A binder for this site had to cover greasy side chains while accommodating the charges around them, since burying a hydrocarbon is usually favorable but taking water from a charged group is costly unless a partner replaces it. The target was a bacterial polymerase nucleotidyl transferase domain-containing protein. All structures and binding changes described here were computed, and none was measured.

Target sequence: MKTLEEIKEWLVQHQSVLQERYQIRELGIFGSYIRQEQTESSDVDVLVEFSKTPSLLKFVNLENYLSDNLGVKVDLVHKAGLKPRIGKRILAEVVYL

Starting minibinder, 81 residues: SEEEERLKERVVEKLVRMAERKFEDEGGEEVSPEERRRRMRRIARRLRRYYRRLAREEGDPEAYEFIEDAFDELERLIEAQ

Backbone model:
């Protein structure tokens, strides 16, 4: 099982490629990995903001690309789609890269 | 082809997760299965309109057809619950 630090390091190392290929403005990690409540079956929750909103296909391809390279299931969440109530919880715990 | 079918399955799976998150955001209290289906259907329709618009702006008719197929499957899964 990858650790939070290993996940963060990979994302930081590949950030310029992700920004160029997927027009990513910002990435953050939230959820069980940040709260140290993750299990072997836990997804890594990744919050993303784009400079240009991707198509649905491109969004799913990004999620798959992250999952494949990290060796753990990634649940990619688009920041712009969050409602204020639940968004407050996520934003209170998110760790940006 | 098999590749397209696997891609469609991944997209539909993601749409389900996105719809479920939005259902929870709207106060996903315990509701009857039929009320859940009605709310999920409404959410799926909003998502379809959003991505349909994005696909039109890109001018890619094959992407548009793929999106319609994926949302048709999402709605089928919602009605089968």
């Amino acid at each position: 099982m990858k650790t939070l630090e290993e996940i963060k390091e990979w994302l930081v190392q590949h950030q310029s490629v992700l920004q160029e290929r997927y027009q990513i403005r910002e990435l953050g990690i939230f959820g069980s990995y940040i709260r140290q409540e993750q299990t072997e079956s836990s997804d890594v929750d990744v919050l993303v903001e784009f400079s240009k909103t991707p198509s649905l296909l491109k969004f799913v391809n990004l999620e798959n690309y992250l999952s494949d390279n990290l060796g753990v299931k990634v649940d990619l969440v688009h920041k712009a789609g969050l409602k204020p109530r639940i968004g407050k919880r996520i934003l209170a715990e998110v760790v940006y890269l | 082809s098999e590749e397209e079918e696997r891609l469609k399955e991944r997209v539909v799976e993601k749409l389900v997760r996105m719809a479920e998150r939005k259902f929870e955001d709207e106060g996903g209290e315990e509701v009857s299965p039929e009320e859940r289906r009605r709310r999920m259907r409404r959410i799926a329709r909003r998502l379809r309109r959003y991505y349909r618009r994005l696909a039109r702006e890109e001018g890619d008719p094959e992407a548009y057809e793929f999106i319609e197929d994926a949302f048709d499957e999402l709605e089928r899964l919602i009605e089968a619950q």

The binder's first helix made most of the initial contacts. Its Leu7, Val11 and Leu15 lay against a helical patch formed by target Leu56, Leu57 and Val60. Binder Lys14 and Arg17 formed salt bridges with target Glu63 and Asp75, while binder Arg21 also paired with that aspartate. Each round introduced mutations into the parent, meaning the best design so far.

Round 1 combined K14N and D25I in the first helix, and pushed predicted binding sharply downward. Binder Lys14 had rested against target Phe59 and Val60, bridged Glu63 and Asp75, and hydrogen-bonded to the Leu76 backbone, while binder Asp25 had touched target Ile86. Short, neutral asparagine probably could not replace lysine, but the variant could not be placed reliably on the target.

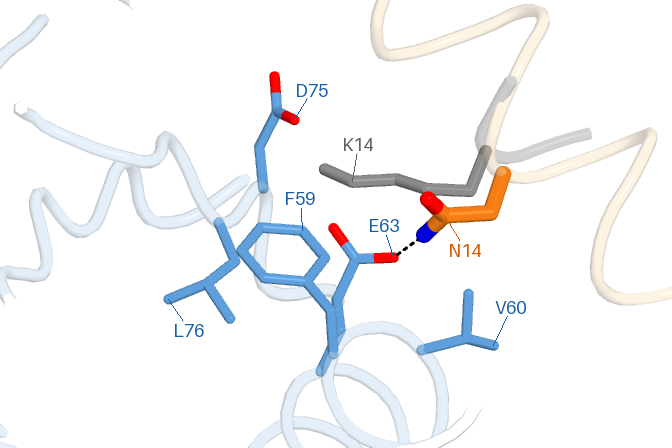
K14N is shown with target Phe59, Val60, Glu63, Asp75 and Leu76, with the old side chain gray, the new one orange and target residues blue. Only one of the repeated predictions is pictured each time, with dashes for its possible hydrogen bonds; the text follows the consensus of the predictions, so the two can differ.

In round 2, V11F with R21S strongly disfavored the modelled complex relative to the parent. Binder Val11 had sat against target Leu56 and Val60, and binder Arg21 had reached Asp75 and Val77 on a target strand. No trustworthy arrangement emerged, so crowding by phenylalanine and loss of the salt bridge both remained plausible causes.

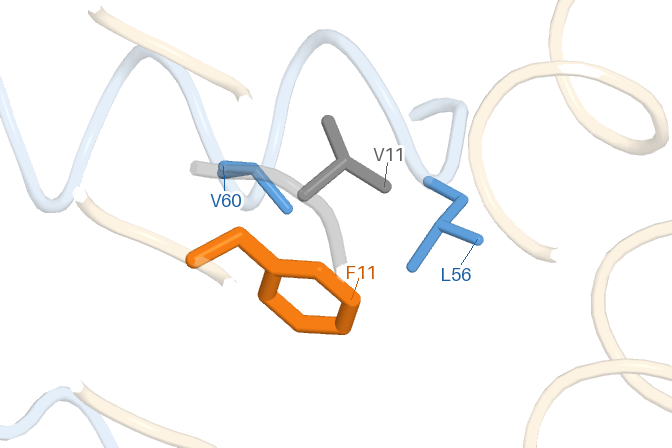
V11F is shown beside target Leu56 and Val60.

When the binder took on K14R and D25Y in round 3, the result was a large predicted loss of binding. Arginine kept the positive charge, but its broad, flat tip may have fitted poorly where lysine met the target's acids and backbone. The bulky tyrosine could also have been responsible, and the binder's placement was too uncertain to tell.

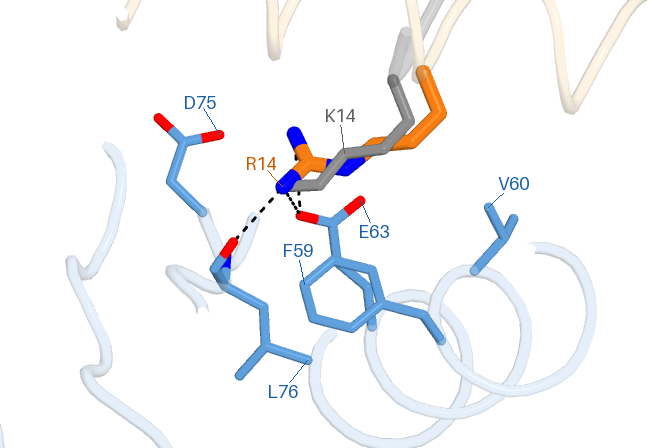
K14R appears with target Phe59, Val60, Glu63, Asp75 and Leu76.

Benchmarked against the parent, round 4's E13V and R21E variant ranked lower for predicted binding. Binder position 13 had no stable partner before or after. At position 21, glutamate gave up arginine's contacts with target Asp75 and Val77, plausibly because the two acids repelled each other. The binder shifted, its Arg17 lost target Glu63, and new contacts, including a salt bridge from its Asp25 to target Lys83, did not compensate.

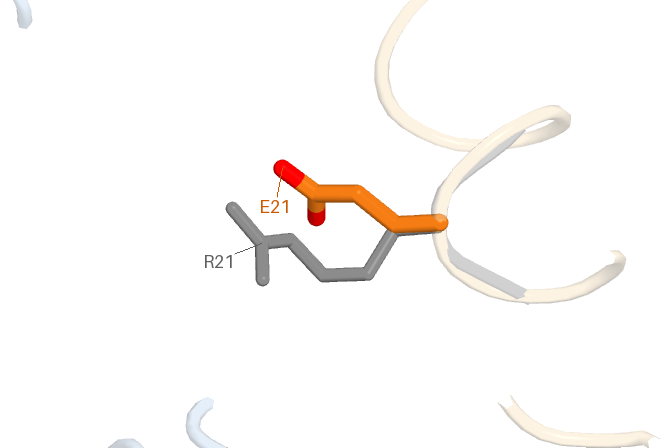
R21E is shown with the old binder laid onto the new pose and no target residue close enough to draw.

Round 5, L15I with D25P, was predicted to be a wash. Binder Ile15 still touched target Leu56, as one might expect from an isomer of leucine. Proline gave up the contact with target Ile86, but neighboring binder Glu24 picked it up and binder Met18 met target Phe59, which may have offset the loss.

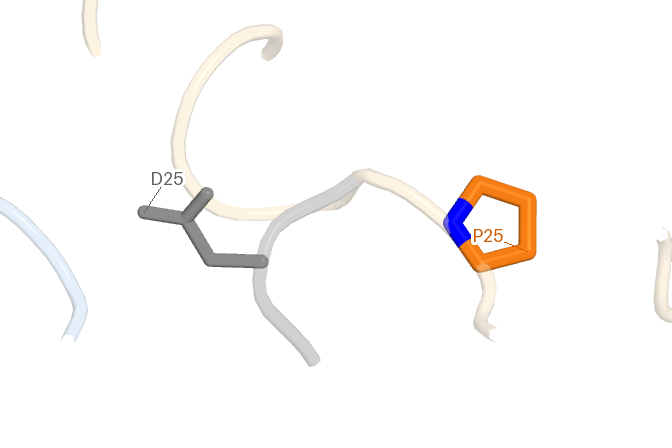
D25P is shown with the old binder overlaid on the new pose, without any target residue in drawing range.

In round 6, V11W alone drove computed binding far downward, leaving no dependable model of the complex. Valine had fitted against target Leu56 and Val60, where tryptophan's rigid double ring was probably too large. This single mutation also made crowding a more credible explanation for the phenylalanine result in round 2.

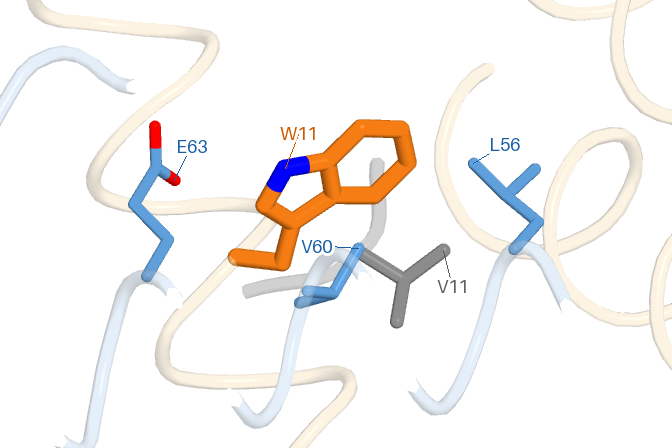
V11W is shown among target Leu56, Val60 and Glu63.

Round 7's K22I and R39G seemed to leave predicted complex formation unaffected. Binder position 22 traded a hydrogen bond to the backbone of target Gly81 for nonpolar contact with target Leu82, apparently an even exchange. Position 39, in the binder's second helix, had no lasting contact in either form.

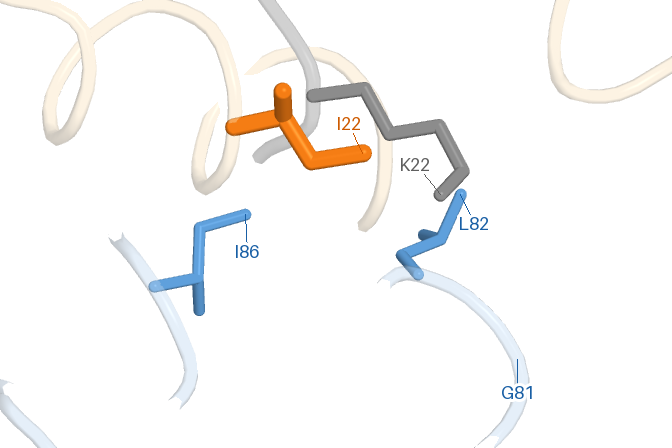
K22I appears with target Gly81, Leu82 and Ile86.

Giving the binder L15Y and R17T in round 8 brought a predicted loss of binding. Tyrosine only grazed target Leu56, against which leucine had nestled, and short, neutral threonine lost the salt bridges to target Glu63 and Asp75. Hydrophobic packing and charge pairing suffered together, so neither could be blamed alone.

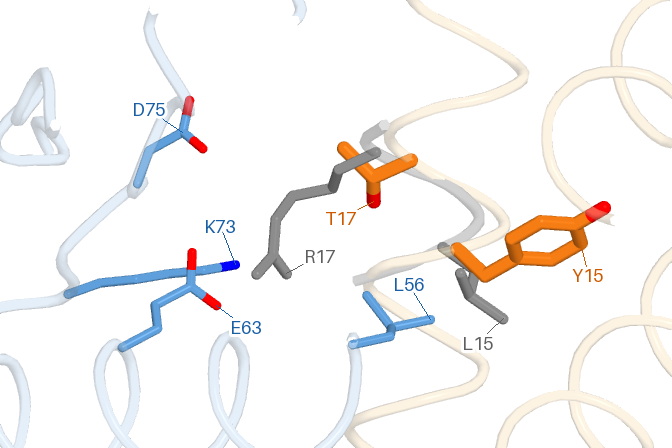
L15Y and R17T are shown with target Leu56, Glu63, Lys73 and Asp75.

The E4A and E79D variant of round 9 ranked level with the parent for computed binding. These positions, in the binder's first and third helices, made no persistent contact with the target before or after. Binder Asp25 gained a hydrogen bond to the backbone of target Ile86, without evident benefit.

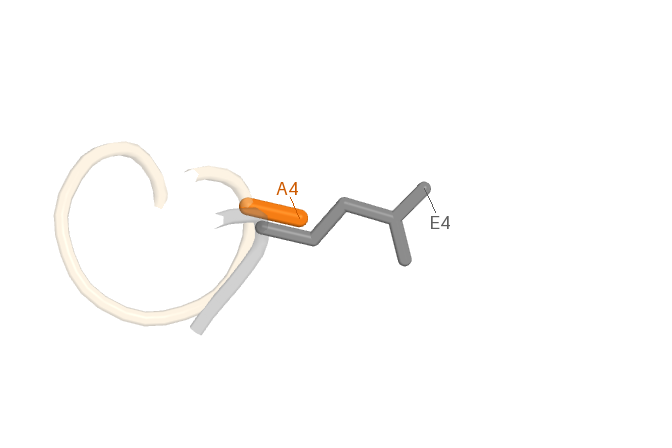
E4A is shown with no target residue near enough to draw.

Round 10 paired D25G with Y50L, giving a binder expected to be on par with the parent. Glycine, lacking a side chain, merely brushed target Arg85 and Ile86. In the binder's second helix, leucine lost tyrosine's faint contacts with target Thr53 and His78. Neither original side chain appeared essential in this setting.

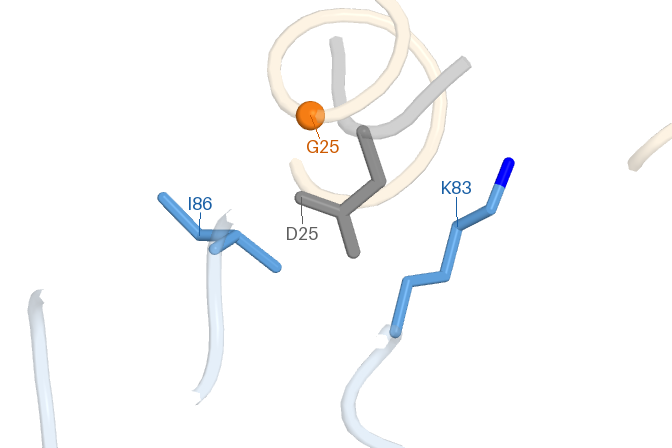
D25G appears near target Lys83 and Ile86.

K22L, in round 11, was likely a wash for predicted binding. Leucine leaned on target Lys83 in place of lysine's hydrogen bond to target Gly81, and binder Asp25 again bonded to the backbone of target Ile86. As with isoleucine, a hydrocarbon here seemed tolerated but unrewarded.

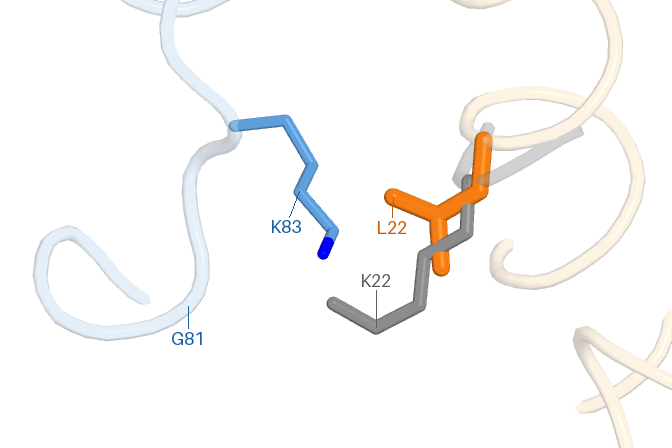
K22L is shown beside target Gly81 and Lys83.

Round 12 introduced R17K and F66L, which pushed predicted binding upward and were carried into a new parent. Binder Lys17 paired with Asp43 in a target loop instead of target Glu63 and Asp75, though it stayed near the like charge of target Lys73. In the third helix, binder Leu66 packed against target Leu57, which phenylalanine had not steadily reached. Binder Met18 also met target Phe59, and binder Asp25 bonded to the target backbone at Arg85 and Ile86. The new salt bridge, the wider hydrophobic cover or both could have supplied the gain.

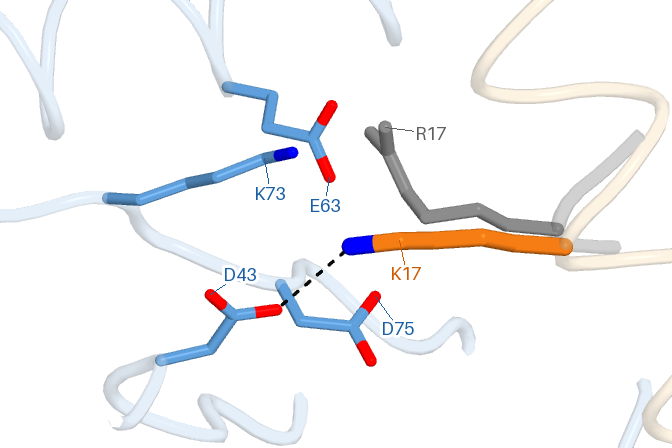
R17K appears with target Asp43, Glu63, Lys73 and Asp75.

Relative to this parent, round 13's D25I and L54E left modelled complex formation about the same. Binder Ile25 still touched target Ile86, but its side chain could not form hydrogen bonds. In the second helix, binder Glu54 replaced glancing contacts with packing on target Ser55 and a bond to the backbone of target Leu56. Binder Arg21 gained target Asp45 while some packing on target Leu57 and Phe59 disappeared, so gains and losses may have cancelled. Isoleucine's tolerance here pointed toward K14N as the likelier trouble in round 1.

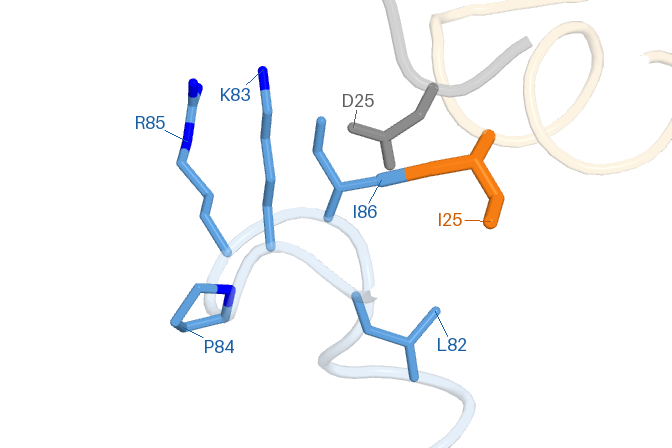
D25I is shown along the target stretch from Leu82 to Ile86.

With V11L and I67E in round 14, the result was an improvement in predicted binding, and both joined the parent. Binder Leu11 kept valine's contacts and extended to target Leu57, suggesting room for a slightly longer aliphatic chain where rings had fared badly. In the third helix, Ile67 had simply touched target Leu56, whereas glutamate lay against target Leu56 and Leu57 and hydrogen-bonded to their backbone. Exposed amide groups near the start of a helix often suit a carboxylate. Binder Phe71 also reached target Leu56, but the two mutations' shares of the gain were unresolved.

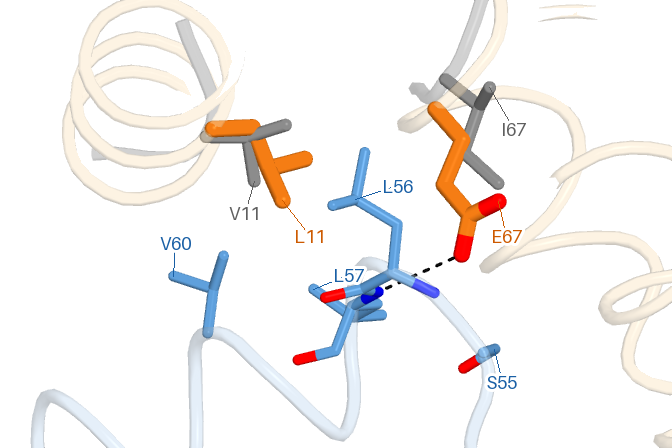
V11L and I67E appear with target Ser55, Leu56, Leu57 and Val60.

Round 15's K14M variant ranked below the parent for computed binding. Methionine preserved the packing against target Phe59 and Val60 but lost the salt bridges to target Glu63 and Asp75 and the bond to the Leu76 backbone. Binder Lys17 switched from target Asp43 to Asp75 without repairing the damage. Since methionine roughly mimics lysine's hydrocarbon stem, this was the clearest evidence that the charged tip mattered.

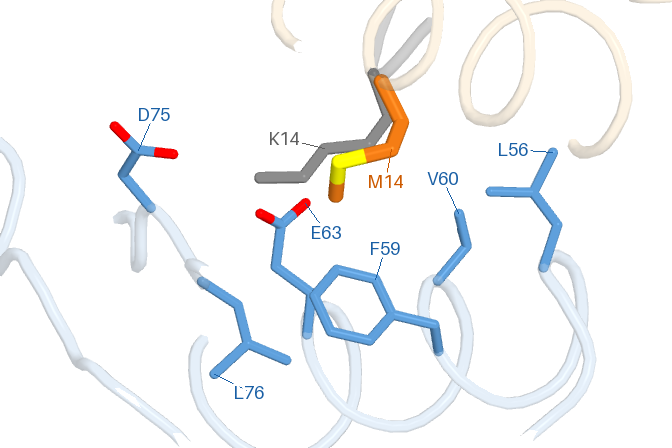
K14M is shown with target Leu56, Phe59, Val60, Glu63, Asp75 and Leu76.

In round 16, R21W and D25Q gave a binder expected to be looser than the parent. Tryptophan spread over target Val77, Leu82, Ile86 and Ile90 but surrendered the salt bridge to target Asp75. Glutamine bonded to the target backbone at Lys83 instead of Arg85 and Ile86, and binder Met18 and Leu66 lost their packing on target Phe59 and Leu57. The new greasy contact apparently did not repay these losses.

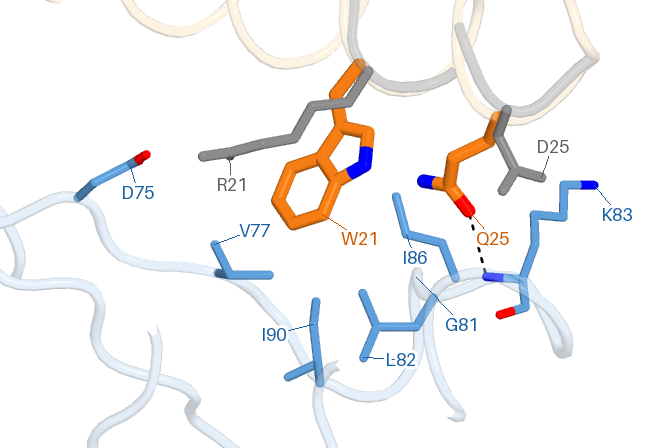
R21W and D25Q appear with target residues including Asp75, Val77, Leu82, Lys83, Ile86 and Ile90.

K22D, in round 17, was a predicted improvement and was carried forward. By then binder Lys22 only skimmed target Gly81 and Lys83, whereas aspartate settled against that loop lysine, and binder Arg21 gained contact with target Ile86. A negative charge probably suited this positive neighborhood, although no salt bridge was seen. That reading also fitted the lack of gain from uncharged isoleucine and leucine in an earlier parent.

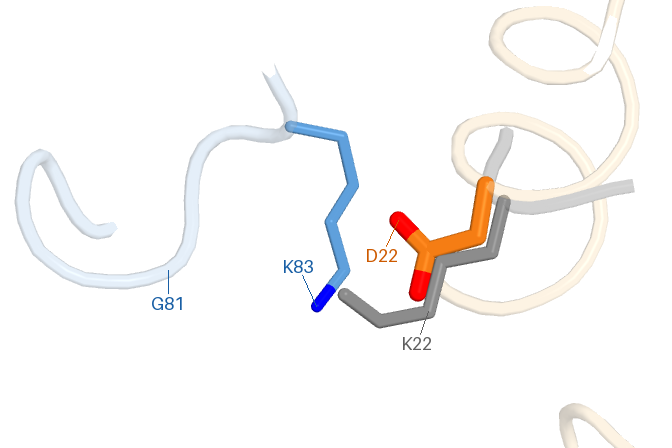
K22D is shown next to target Gly81 and Lys83.

Round 18's L7E moved predicted binding essentially nowhere. Leucine, early in the binder's first helix, had rested on target Leu57, while glutamate made only passing contact with target Leu57 and Asn61. Other binder residues, including Leu11 and Glu67, covered the same target leucine, perhaps making this contact dispensable.

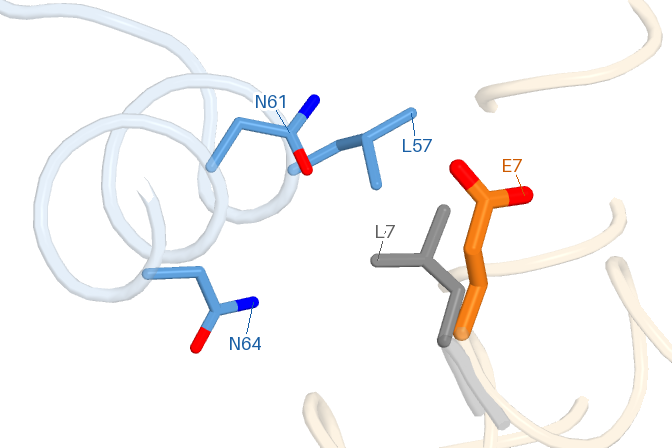
L7E appears with target Leu57, Asn61 and Asn64.

In round 19, R21Y and the reversion E67I disfavored the modelled complex relative to the parent. Tyrosine touched target Val77 and Ile86 but lost the salt bridge to Asp75, and isoleucine kept contact with target Leu56 and Leu57 but lost the backbone hydrogen bond. Binder Lys17 again moved from target Asp43 to Asp75, and binder Phe71 left target Leu56. Each mutation removed a polar interaction, and either could have caused the decline.

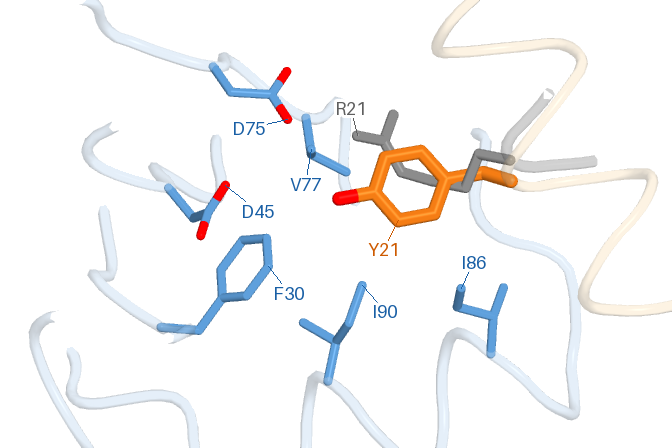
R21Y is shown with target Phe30, Asp45, Asp75, Val77, Ile86 and Ile90.

The best design overall was the one from round 17. It carried V11L, R17K, K22D, F66L and I67E, had a confidently modelled interface, and ranked far above the start for predicted binding.

Final sequence: SEEEERLKERLVEKLVKMAERDFEDEGGEEVSPEERRRRMRRIARRLRRYYRRLAREEGDPEAYELEEDAFDELERLIEAQ

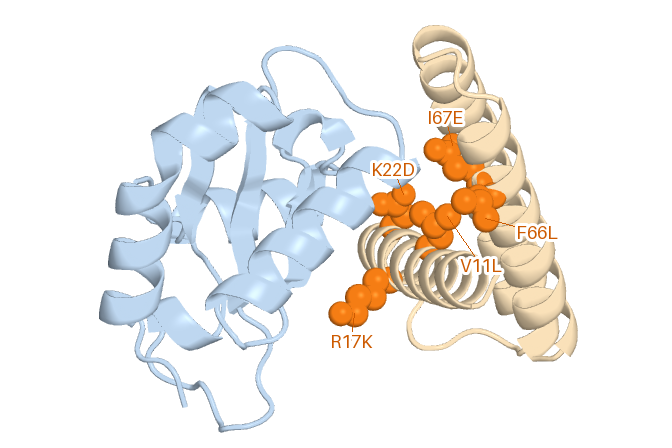
The whole final complex is shown with the target pale blue, the binder pale orange and the side chains that differ from the start as orange spheres.

The predictions favored a binder that covered target Leu56, Leu57, Phe59 and Val60 while satisfying the polar groups around them. On the first helix, that meant aliphatic residues of moderate size: leucine at position 11 and leucine or isoleucine at 15, supported by Met18. On the third helix, the favored design used Leu66, Phe71 and a Glu67 able to hydrogen-bond to the target backbone. Binder Leu11 and Glu67 arrived together, as did Lys17 and Leu66, so their individual value remained uncertain.

Among the charged positions, the predictions most clearly favored binder Lys14, facing target Glu63 and Asp75, and binder Asp22, beside target Lys83. They also supported a lysine at binder position 17 within reach of target Asp43, and an arginine at 21 for target Asp75. Every variant lacking that arginine fared worse, though each carried a second mutation. Binder positions 7 and 25 were more forgiving. The changes to avoid, by these predictions, were aromatic rings at position 11, replacing Lys14 even with arginine, and giving up the salt bridges at 14 or 21 in exchange for hydrophobic contact alone.